Designing a nanobody against 2-amino-3-ketobutyrate coenzyme A ligase

A phenylalanine stands out from a helix on our target, surrounded by charged and polar side chains. The target is a bacterial 2-amino-3-ketobutyrate coenzyme A ligase, possibly just one domain of it, and our binder is a nanobody. Every structure and every change in binding here is a computed prediction, with nothing measured.

Here is the target: MRQRSRPYLFSNTLAPAVAAGSIKAIELIENDTFLRDKLFENTKLFASLISDIGLEAEFKGSPIIPIMLYDEHKAVKMARLMYESGVYVVAFSYPVVPKGKARIRTQMSAALSTDDIRFVVEKFKEAKAKM

And here is the starting nanobody: QVQLQESGGGLVQAGGSLKLSCTASGLTSGRPAMGWFRQIARKKREFVASISDSGSIINYLDSVKGRFIISRDDAKNTLYLQMNSLKPEDTAVYYCAALVSLRSASGPYNQLYWGQGTQVTVSS

Computed backbone of the complex, before any changes:
């Protein structure tokens, strides 16, 4: 059976090489507090900024932030607009999520700077205006 | 090139105080998360304190909590460690660390940078 290849859906920044992961893993053991705190603060900031532009998102302690659009066609259109603006996001719809519960599922990373987060939110704002 | 330089170490009697400084240069993006680690002779490096990039999350090693205070001055790109009520077991080389967000062709990643260390010796 051929497996569908979507590395961007499940890839975080640790995927490229085991050797690089081993060096980074040693540094992560020594700095796990830094990464945990950075991930938490990034996720909280992102959810707050998304809500400020009028999109439905809520921080519930997880780095996965769904942006609820409900309608599948709206979710697909927003994901396309985001891609065209340089930000890869994926729309989730039936059967992966219940019918009428379509969303863009984002996943935060400790590697993102505050400027990166603000850039992404600005692109969501622009995409919303084109909906 | 990100570089970290510690200062303020020295010899102090038990019960005394020292203030360590760490100045960062070569920062190309936003504010890094920063922290202090120490190397006691013949032991592996251990965590002492950290402060998040926003300054809102602070952590301490249990044995220094209440005696050590981490802080930062972002205008000077400087991290501090105020060490009070020093004990002989605090004797170590103290290292500054910074977690910097960088970007490569493969996307964003974190890189941990270390200073050269400053010796703190607490005599009994």
């Amino acid at each position: 059976m051929r497996q569908r290849s979507r590395p961007y859906l499940f890839s975080n920044t640790l995927a490229p090489a085991v050797a690089a992961g081993s060096i980074k893993a040693i540094e992560l053991i020594e700095n796990d507090t830094f990464l945990r705190d950075k991930l938490f603060e990034n996720t909280k900031l992102f959810a707050s900024l998304i809500s400020d532009i009028g999109l439905e998102a809520e921080f519930k302690g997880s780095p996965i932030i769904p942006i609820m659009l409900y309608d599948e066609h709206k979710a697909v259109k927003m994901a396309r607009l985001m891609y065209e603006s340089g930000v890869y996001v994926v729309a989730f719809s039936y059967p992966v999520v219940p019918k009428g519960k379509a969303r863009i599922r984002t996943q935060m990373s400790a590697a993102l700077s505050t400027d990166d987060i603000r850039f992404v939110v600005e692109k969501f704002k622009e995409a919303k205006a084109k909906m | 090139q990100v570089q970290l330089q510690e200062s303020g170490g020295g010899l102090v009697q038990a019960g005394g105080s020292l203030k360590l400084s760490c100045t960062a240069s070569g920062l190309t993006s936003g504010r890094p998360a920063m922290g202090w680690f120490r190397q006691i002779a013949r032991k592996k490096r251990e965590f002492v304190a950290s402060i998040s990039d926003s300054g809102s999350i602070i952590n301490y090693l249990d044995s220094v909590k209440g005696r050590f205070i981490i802080s930062r001055d972002d205008a000077k790109n400087t991290l501090y460690l105020q060490m009070n009520s020093l004990k002989p077991e605090d004797t170590a080389v103290y290292y500054c660390a910074a977690l910097v967000s960088l970007r490569s062709a493969s996307g964003p990643y974190n890189q941990l940078y270390w200073g050269q260390g400053t010796q703190v010796t607490v005599s009994s």

We number straight along each chain, with no antibody scheme. That phenylalanine is the target's Phe34, and at the start the binder's Ala33, Phe37, Ser50, Ala97, Leu99 and Leu112 gather around it. The binder's CDR2 loop lies against the target's Asp37, Lys38, Phe40 and Glu41, while CDR3 reaches the target's loop at Ala110 to Ser113, and Asp116 beyond. Each step mutates the best design so far, which we call the parent.

Step 1. Introduced into the parent, P108R and N110S produce a predicted loss in binding. In the parent's CDR3, Pro108 rests against the target's Ala111, and Asn110 hydrogen-bonds to the backbone of the target's Ala110. The variant cannot be placed reliably. Losing proline's rigidity or asparagine's reach could each loosen this loop, so we keep the parent.

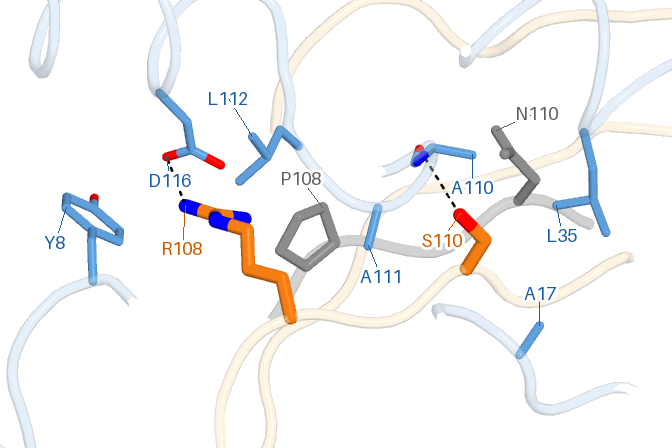
P108R and N110S by the target's Ala110 and Ala111, with old side chains in gray, new ones in orange and target residues in blue. Throughout, dashed lines are the polar contacts of just the one model drawn; a bond that most other predictions lack is treated as absent in the text.

Step 2. With S54T, the binder is predicted to bind less tightly. Ser54, in CDR2, donates a hydrogen bond to the target's Glu41. Threonine keeps the hydroxyl, yet gives no dependable binding geometry. Perhaps a branch so near the backbone suits this turn poorly. Serine stays.

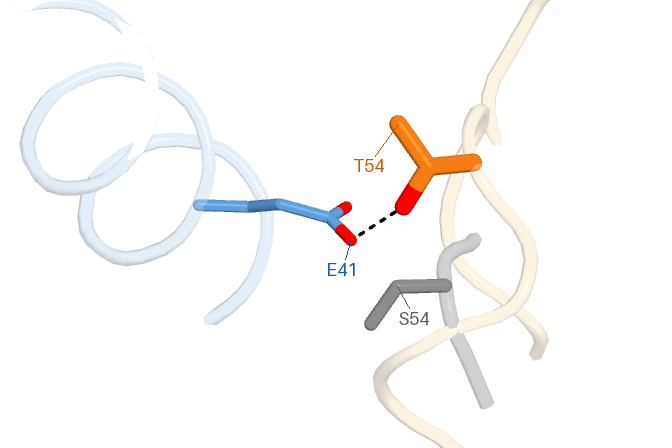
S54T beside the target's Glu41.

Step 3. The short version for L99S: better predicted binding. Leu99, in CDR3, leans on the target's Phe34. Serine still touches that ring and adds a hydrogen bond to the target's Asn31, suggesting that a small polar group can serve at the edge of this hydrophobic patch. This becomes the parent.

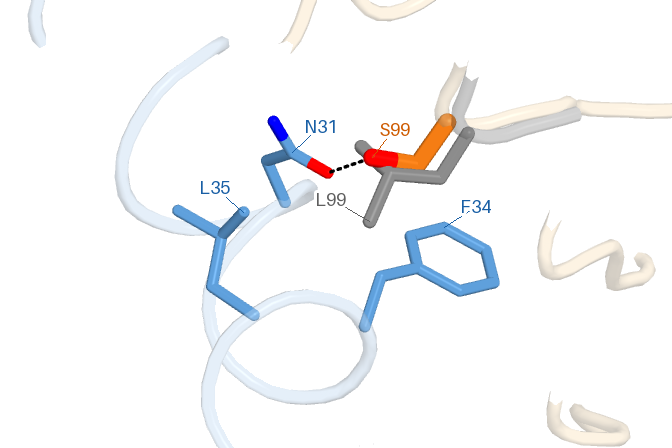
L99S with the target's Asn31, Phe34 and Leu35.

Step 4. Together, S101R and Y109R weaken predicted binding. Both sit in CDR3, where Ser101 skims the target's Ala111, Leu112 and Ser113, and Tyr109 just grazes that Ala111. The variant has no trustworthy placement. Long, positive side chains may be awkward beside this uncharged loop, but the parent's faint contacts tell us little. We drop both.

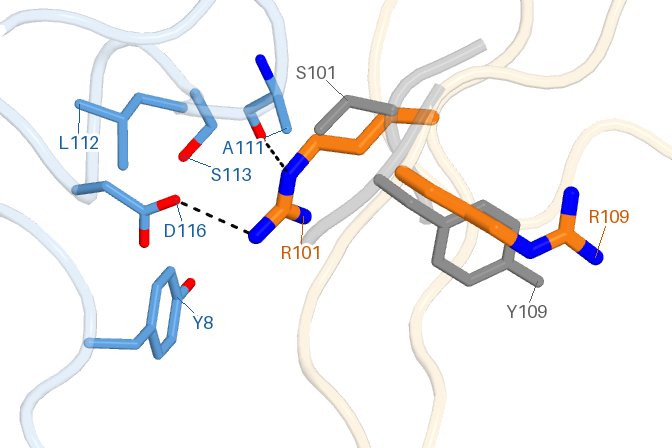
S101R and Y109R near the target's Ala111, Leu112 and Ser113.

Step 5. With A97I, we expect a looser hold on the target. Ala97, at the base of CDR3, touches the target's Phe34, and so does isoleucine. But the binder's Phe37 leaves that ring, its Ser99 loses the target's Asn31, and its Leu112 loses the target's Glu30, although its Asp53 settles against the target's Lys38. The extra bulk probably pushes the neighbors away. Alanine stays.

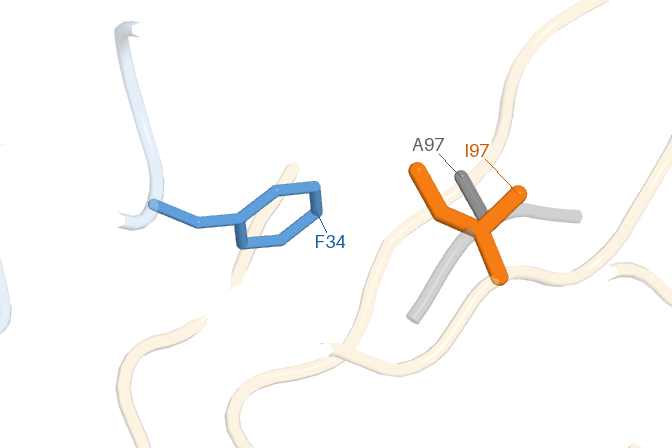
A97I against the target's Phe34.

Step 6. The short version for D53E with L112T: a predicted gain. In CDR2, Glu53 keeps aspartate's salt bridge to the target's Lys38, now lies along that side chain, and no longer crowds the target's like-charged Glu41. In CDR3, Leu112 covers the target's Glu30, Asn31 and Phe34, whereas threonine only brushes the ring. The binder's Ser101 and Asn110 gain hydrogen bonds to Lys38, while its Ser99 lets go of Asn31 and its Trp114 of Glu30. A better grip on the lysine plausibly outweighs those losses, though we cannot divide the credit. Both mutations go forward.

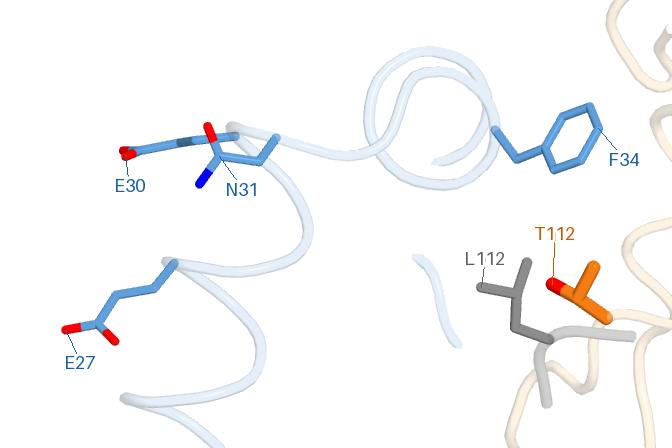
L112T near the target's Glu30, Asn31 and Phe34.

Step 7. Introduced into this parent, S99L produces no net change in predicted binding. Serine now simply touches the target's Phe34, and leucine touches both Phe34 and the target's Leu35. Serine's earlier advantage may have depended on the hydrogen bond to the target's Asn31, which this parent lacks. We stay with serine.

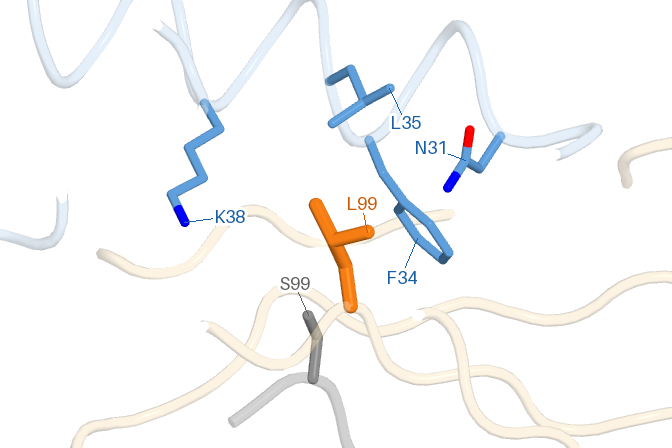
S99L with the target's Asn31, Phe34, Leu35 and Lys38.

Step 8. With R31P and S54R, the binder is predicted to bind more tightly. Position 31, in CDR1, has no lasting target contact as either residue. In CDR2, Arg54 trades serine's hydrogen bond with the target's Glu41 for a backbone one, lies against that glutamate, and reaches on to hydrogen-bond with the target's Asn42 and Thr114. The binder's Ser56 adds a backbone bond to Glu41, as its Ile57 slips off that residue. Arginine's reach is the visible explanation, but proline could help by stiffening CDR1. We carry both forward.

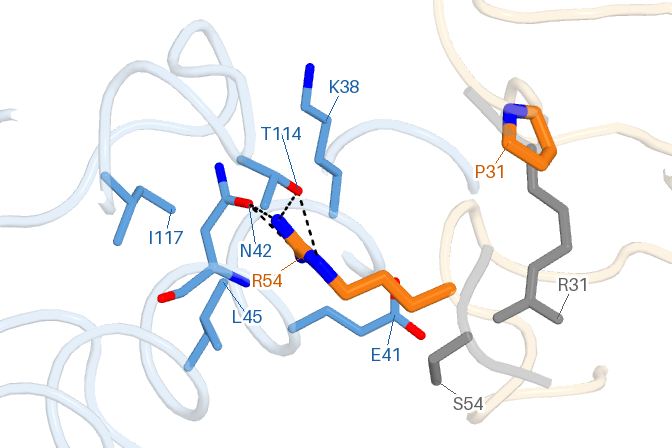
S54R and R31P, with the target's Glu41, Asn42 and Thr114.

Step 9. The short version for A33F with S99I: much worse predicted binding. Ala33 in CDR1 and Ser99 in CDR3 both touch the target's Phe34, and the variant finds no convincing fit. Since position 99 accepts leucine, we might suspect crowding by the new ring at 33, though isoleucine's branching could also matter. Neither is kept.

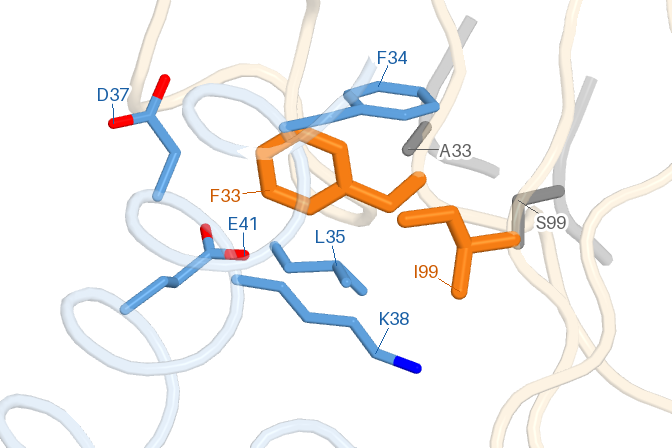
A33F and S99I around the target's Phe34.

Step 10. Introduced into the parent, G35L and R103H produce a large predicted loss. Gly35, in CDR1, lies just within reach of the target's Phe34, and Arg103, in CDR3, forms a salt bridge with the target's Asp116. The variant's placement is uncertain. Leucine may fill space the ring needs, and histidine, shorter and mostly neutral, is a poor partner for aspartate. The parent stands.

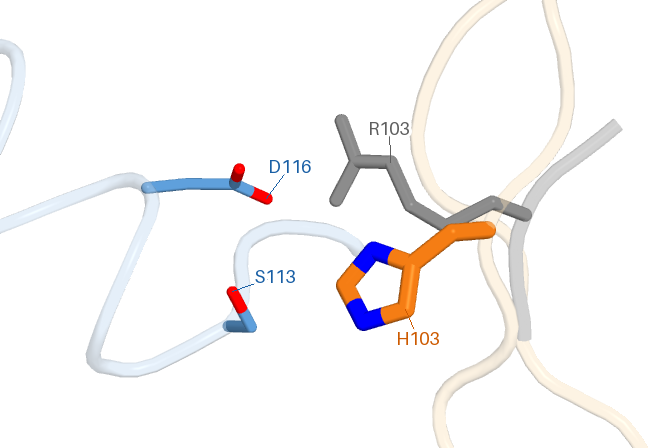
R103H near the target's Ser113 and Asp116, laid onto the parent's pose.

Step 11. With G35R and R54E, the binder is expected to bind far less tightly. We have no reliable picture of this complex. Arginine replaces the binder's glycine beside the target's Phe34, bringing bulk and charge. Glutamate replaces the arginine that bonds to the target's Asn42 and Thr114, and would put negative charge next to the target's Glu41. Either could be responsible, and both are discarded.

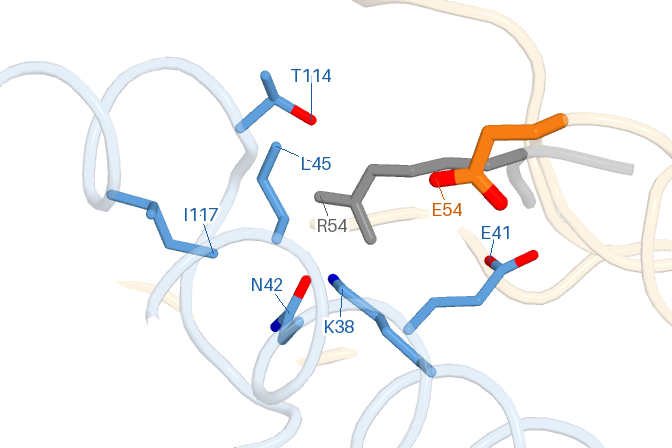
R54E near the target's Glu41, Asn42 and Thr114, laid onto the parent's pose.

Step 12. The short version for I57V with S101A: a steep drop in predicted binding. Valine, in CDR2, keeps isoleucine's contacts with the target's Asp37 and Phe40. Alanine, in CDR3, loses serine's hydrogen bond to the target's Lys38 and scarcely reaches it. That missing hydroxyl is the clearest change, although valine also offers less hydrophobic surface. We keep the parent.

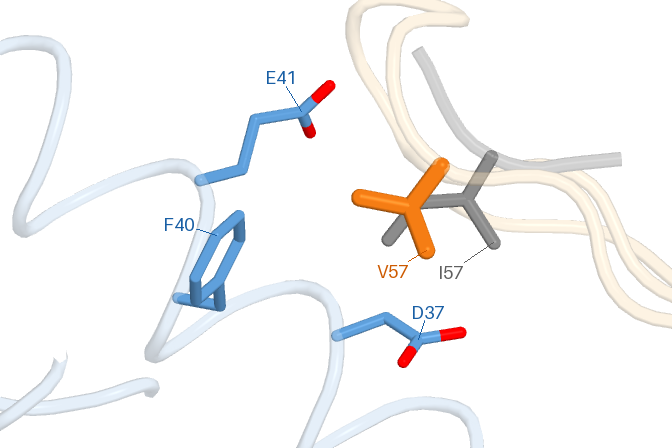
I57V by the target's Asp37, Phe40 and Glu41.

Step 13. Together, G35S and S50H sharply weaken predicted binding. The binder's Gly35 is at the fringe of the target's Phe34, and Ser50, in CDR2, sits directly against it. No credible arrangement emerges for the variant. Both replacements are larger, so crowding is a reasonable guess, but position 35 never changes alone in these steps. Neither goes forward.

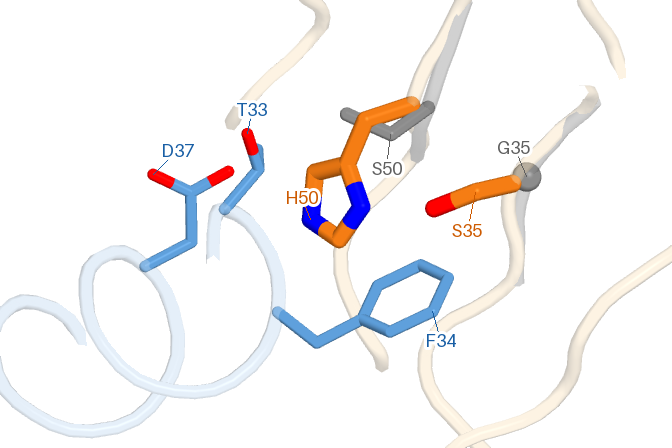
G35S and S50H near the target's Thr33, Phe34 and Asp37, laid onto the parent's pose.

Step 14. With M34W and S50N, predicted binding is weaker. The binder's position 34, in CDR1, hardly meets the target's Phe34 as either residue. Asn50 gives up serine's contact with that ring for a hydrogen bond to the target's Asp37. The binder's Phe37 and Trp114 gain contact with the target's Glu30, and its Thr112 bonds to the target's Asn31. These additions may not repay the lost ring contact, or tryptophan may strain the nanobody's core. The parent stays.

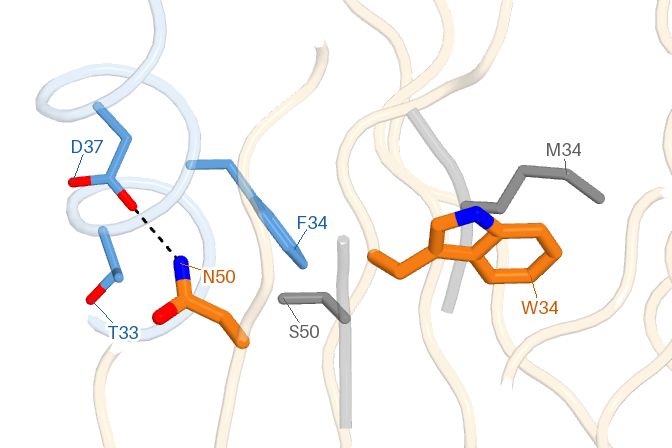
M34W and S50N with the target's Thr33, Phe34 and Asp37.

Step 15. The short version for R54L: worse predicted binding. Leucine keeps the backbone bond to the target's Glu41 and nestles against its Glu41, Leu45 and Thr114, but cannot make arginine's hydrogen bonds to Asn42 and Thr114. The binder shifts: its Glu53 stops lying along the target's Lys38 and bonds to Thr114, while its Ser101 picks up the target's Ala111 backbone and Ser113. This lone mutation suggests that arginine's polar tip matters beyond filling space. Arginine stays.

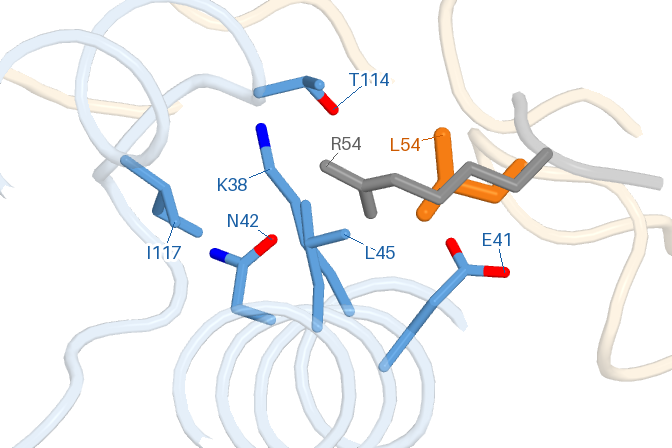
R54L among the target's Glu41, Asn42, Leu45 and Thr114.

Step 16. Introduced into the parent, S56K and I57A produce a large loss in predicted binding. In CDR2, Ser56 holds the target's Glu41 through side chain and backbone, and Ile57 covers the target's Asp37 and Phe40. The variant cannot be positioned with confidence. Lysine complements glutamate's charge but may not reproduce serine's close fit, and alanine removes hydrophobic cover. We drop both.

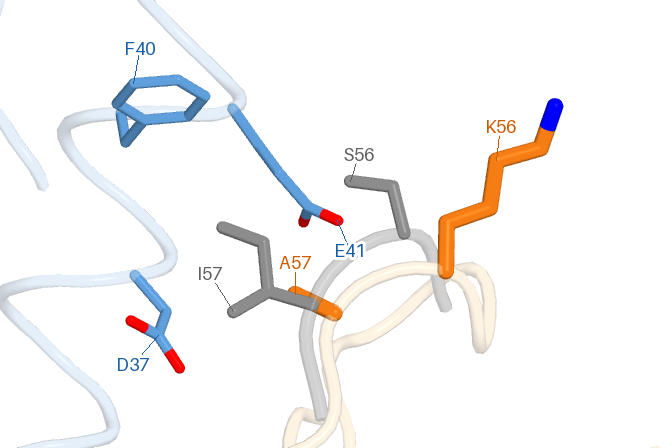
S56K and I57A near the target's Asp37, Phe40 and Glu41, laid onto the parent's pose.

Step 17. With I57Y and N59Q, the binder is predicted to bind much less tightly. In CDR2, tyrosine keeps isoleucine's contacts and adds the target's Glu41. Glutamine keeps asparagine's bond to the target's Asp37 and rests on its Thr33 and Asp37, but loses the bond to its Arg36. Meanwhile the binder's Arg54 abandons the target's Asn42 and Thr114 for Leu45, nearing the target's like-charged Arg118. The larger side chains seem to disturb bonding further along the loop. Neither is kept.

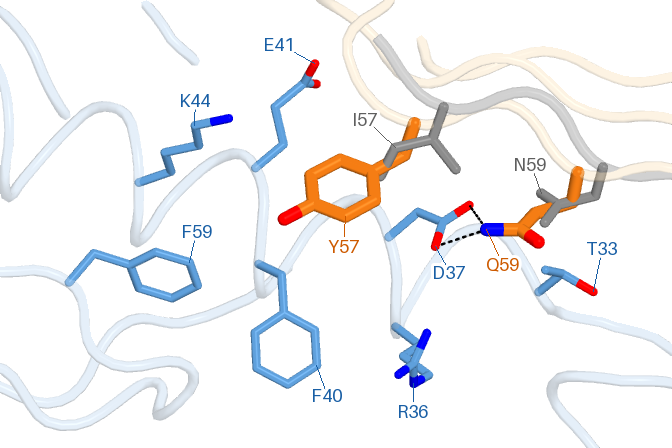
I57Y and N59Q with the target's Thr33, Arg36, Asp37, Phe40 and Glu41.

Step 18. The short version for I57S with S101N: far weaker predicted binding. Serine removes the binder's hydrophobic cover over the target's Asp37 and Phe40, and asparagine changes the reach of the CDR3 group that bonds to the target's Lys38. Without a dependable structure, we cannot separate the two. The parent stands.

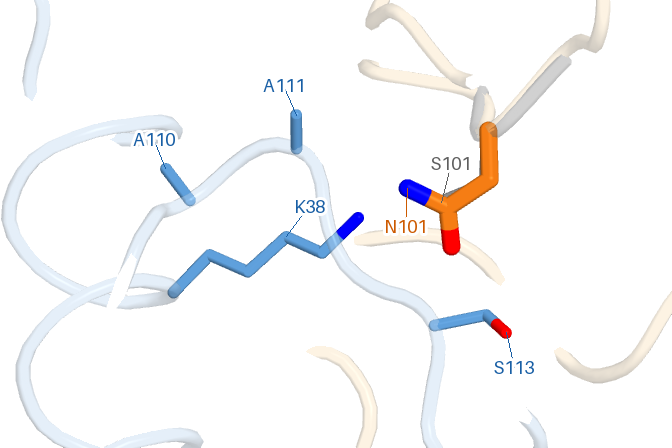
S101N near the target's Lys38, laid onto the parent's pose.

The best design overall is the one from step 8, carrying R31P, D53E, S54R, L99S and L112T. Its predicted binding is far better than the starting nanobody's, with moderate confidence in the modelled interface.

Here is its sequence: QVQLQESGGGLVQAGGSLKLSCTASGLTSGPPAMGWFRQIARKKREFVASISERGSIINYLDSVKGRFIISRDDAKNTLYLQMNSLKPEDTAVYYCAASVSLRSASGPYNQTYWGQGTQVTVSS

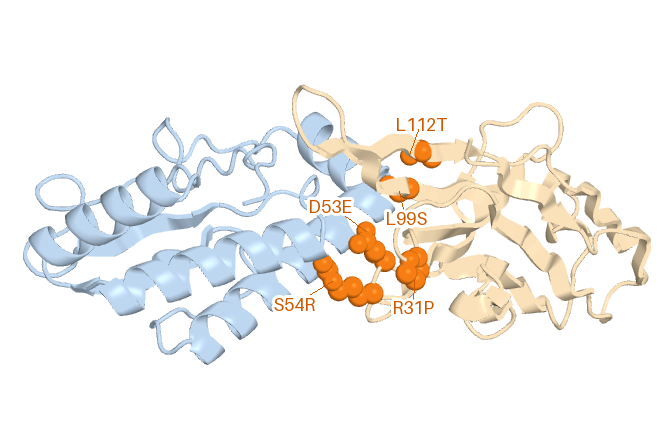
The final complex, with the target pale blue, the binder pale orange and side chains that differ from the start as orange spheres.

So what does this target want? Around its Phe34, the predictions favor mostly small side chains: the binder's Ala33, Gly35, Ser50 and Ala97, with the framework's Phe37 against the ring. Position 99 is more forgiving, taking serine or leucine in the later parent.

Along the rest of the helix, they favor well-placed polar groups. The binder's Glu53, Ser101 and Asn110 surround the target's Lys38. The binder's Ser52, Arg54 and Ser56 hold the target's Glu41, with the long arginine extending to the target's Asn42 and Thr114. The binder's Ile57 gives medium-sized hydrophobic cover to the target's Asp37 and Phe40, and its Asn59 bonds to the target's Arg36 and Asp37. At the edge, the binder's Pro108 meets the target's Ala111, and its Arg103 pairs with the target's Asp116.

The predictions argue against adding bulk at binder position 97, and against threonine or leucine at 54. More tentatively, because those mutations come in pairs, they disfavor enlarging 33, 35 or 50, resizing 57, or giving up the serine at 101. Above all, they favor leaving room for the target's phenylalanine while keeping the hydrogen bonds to its lysine and glutamate intact.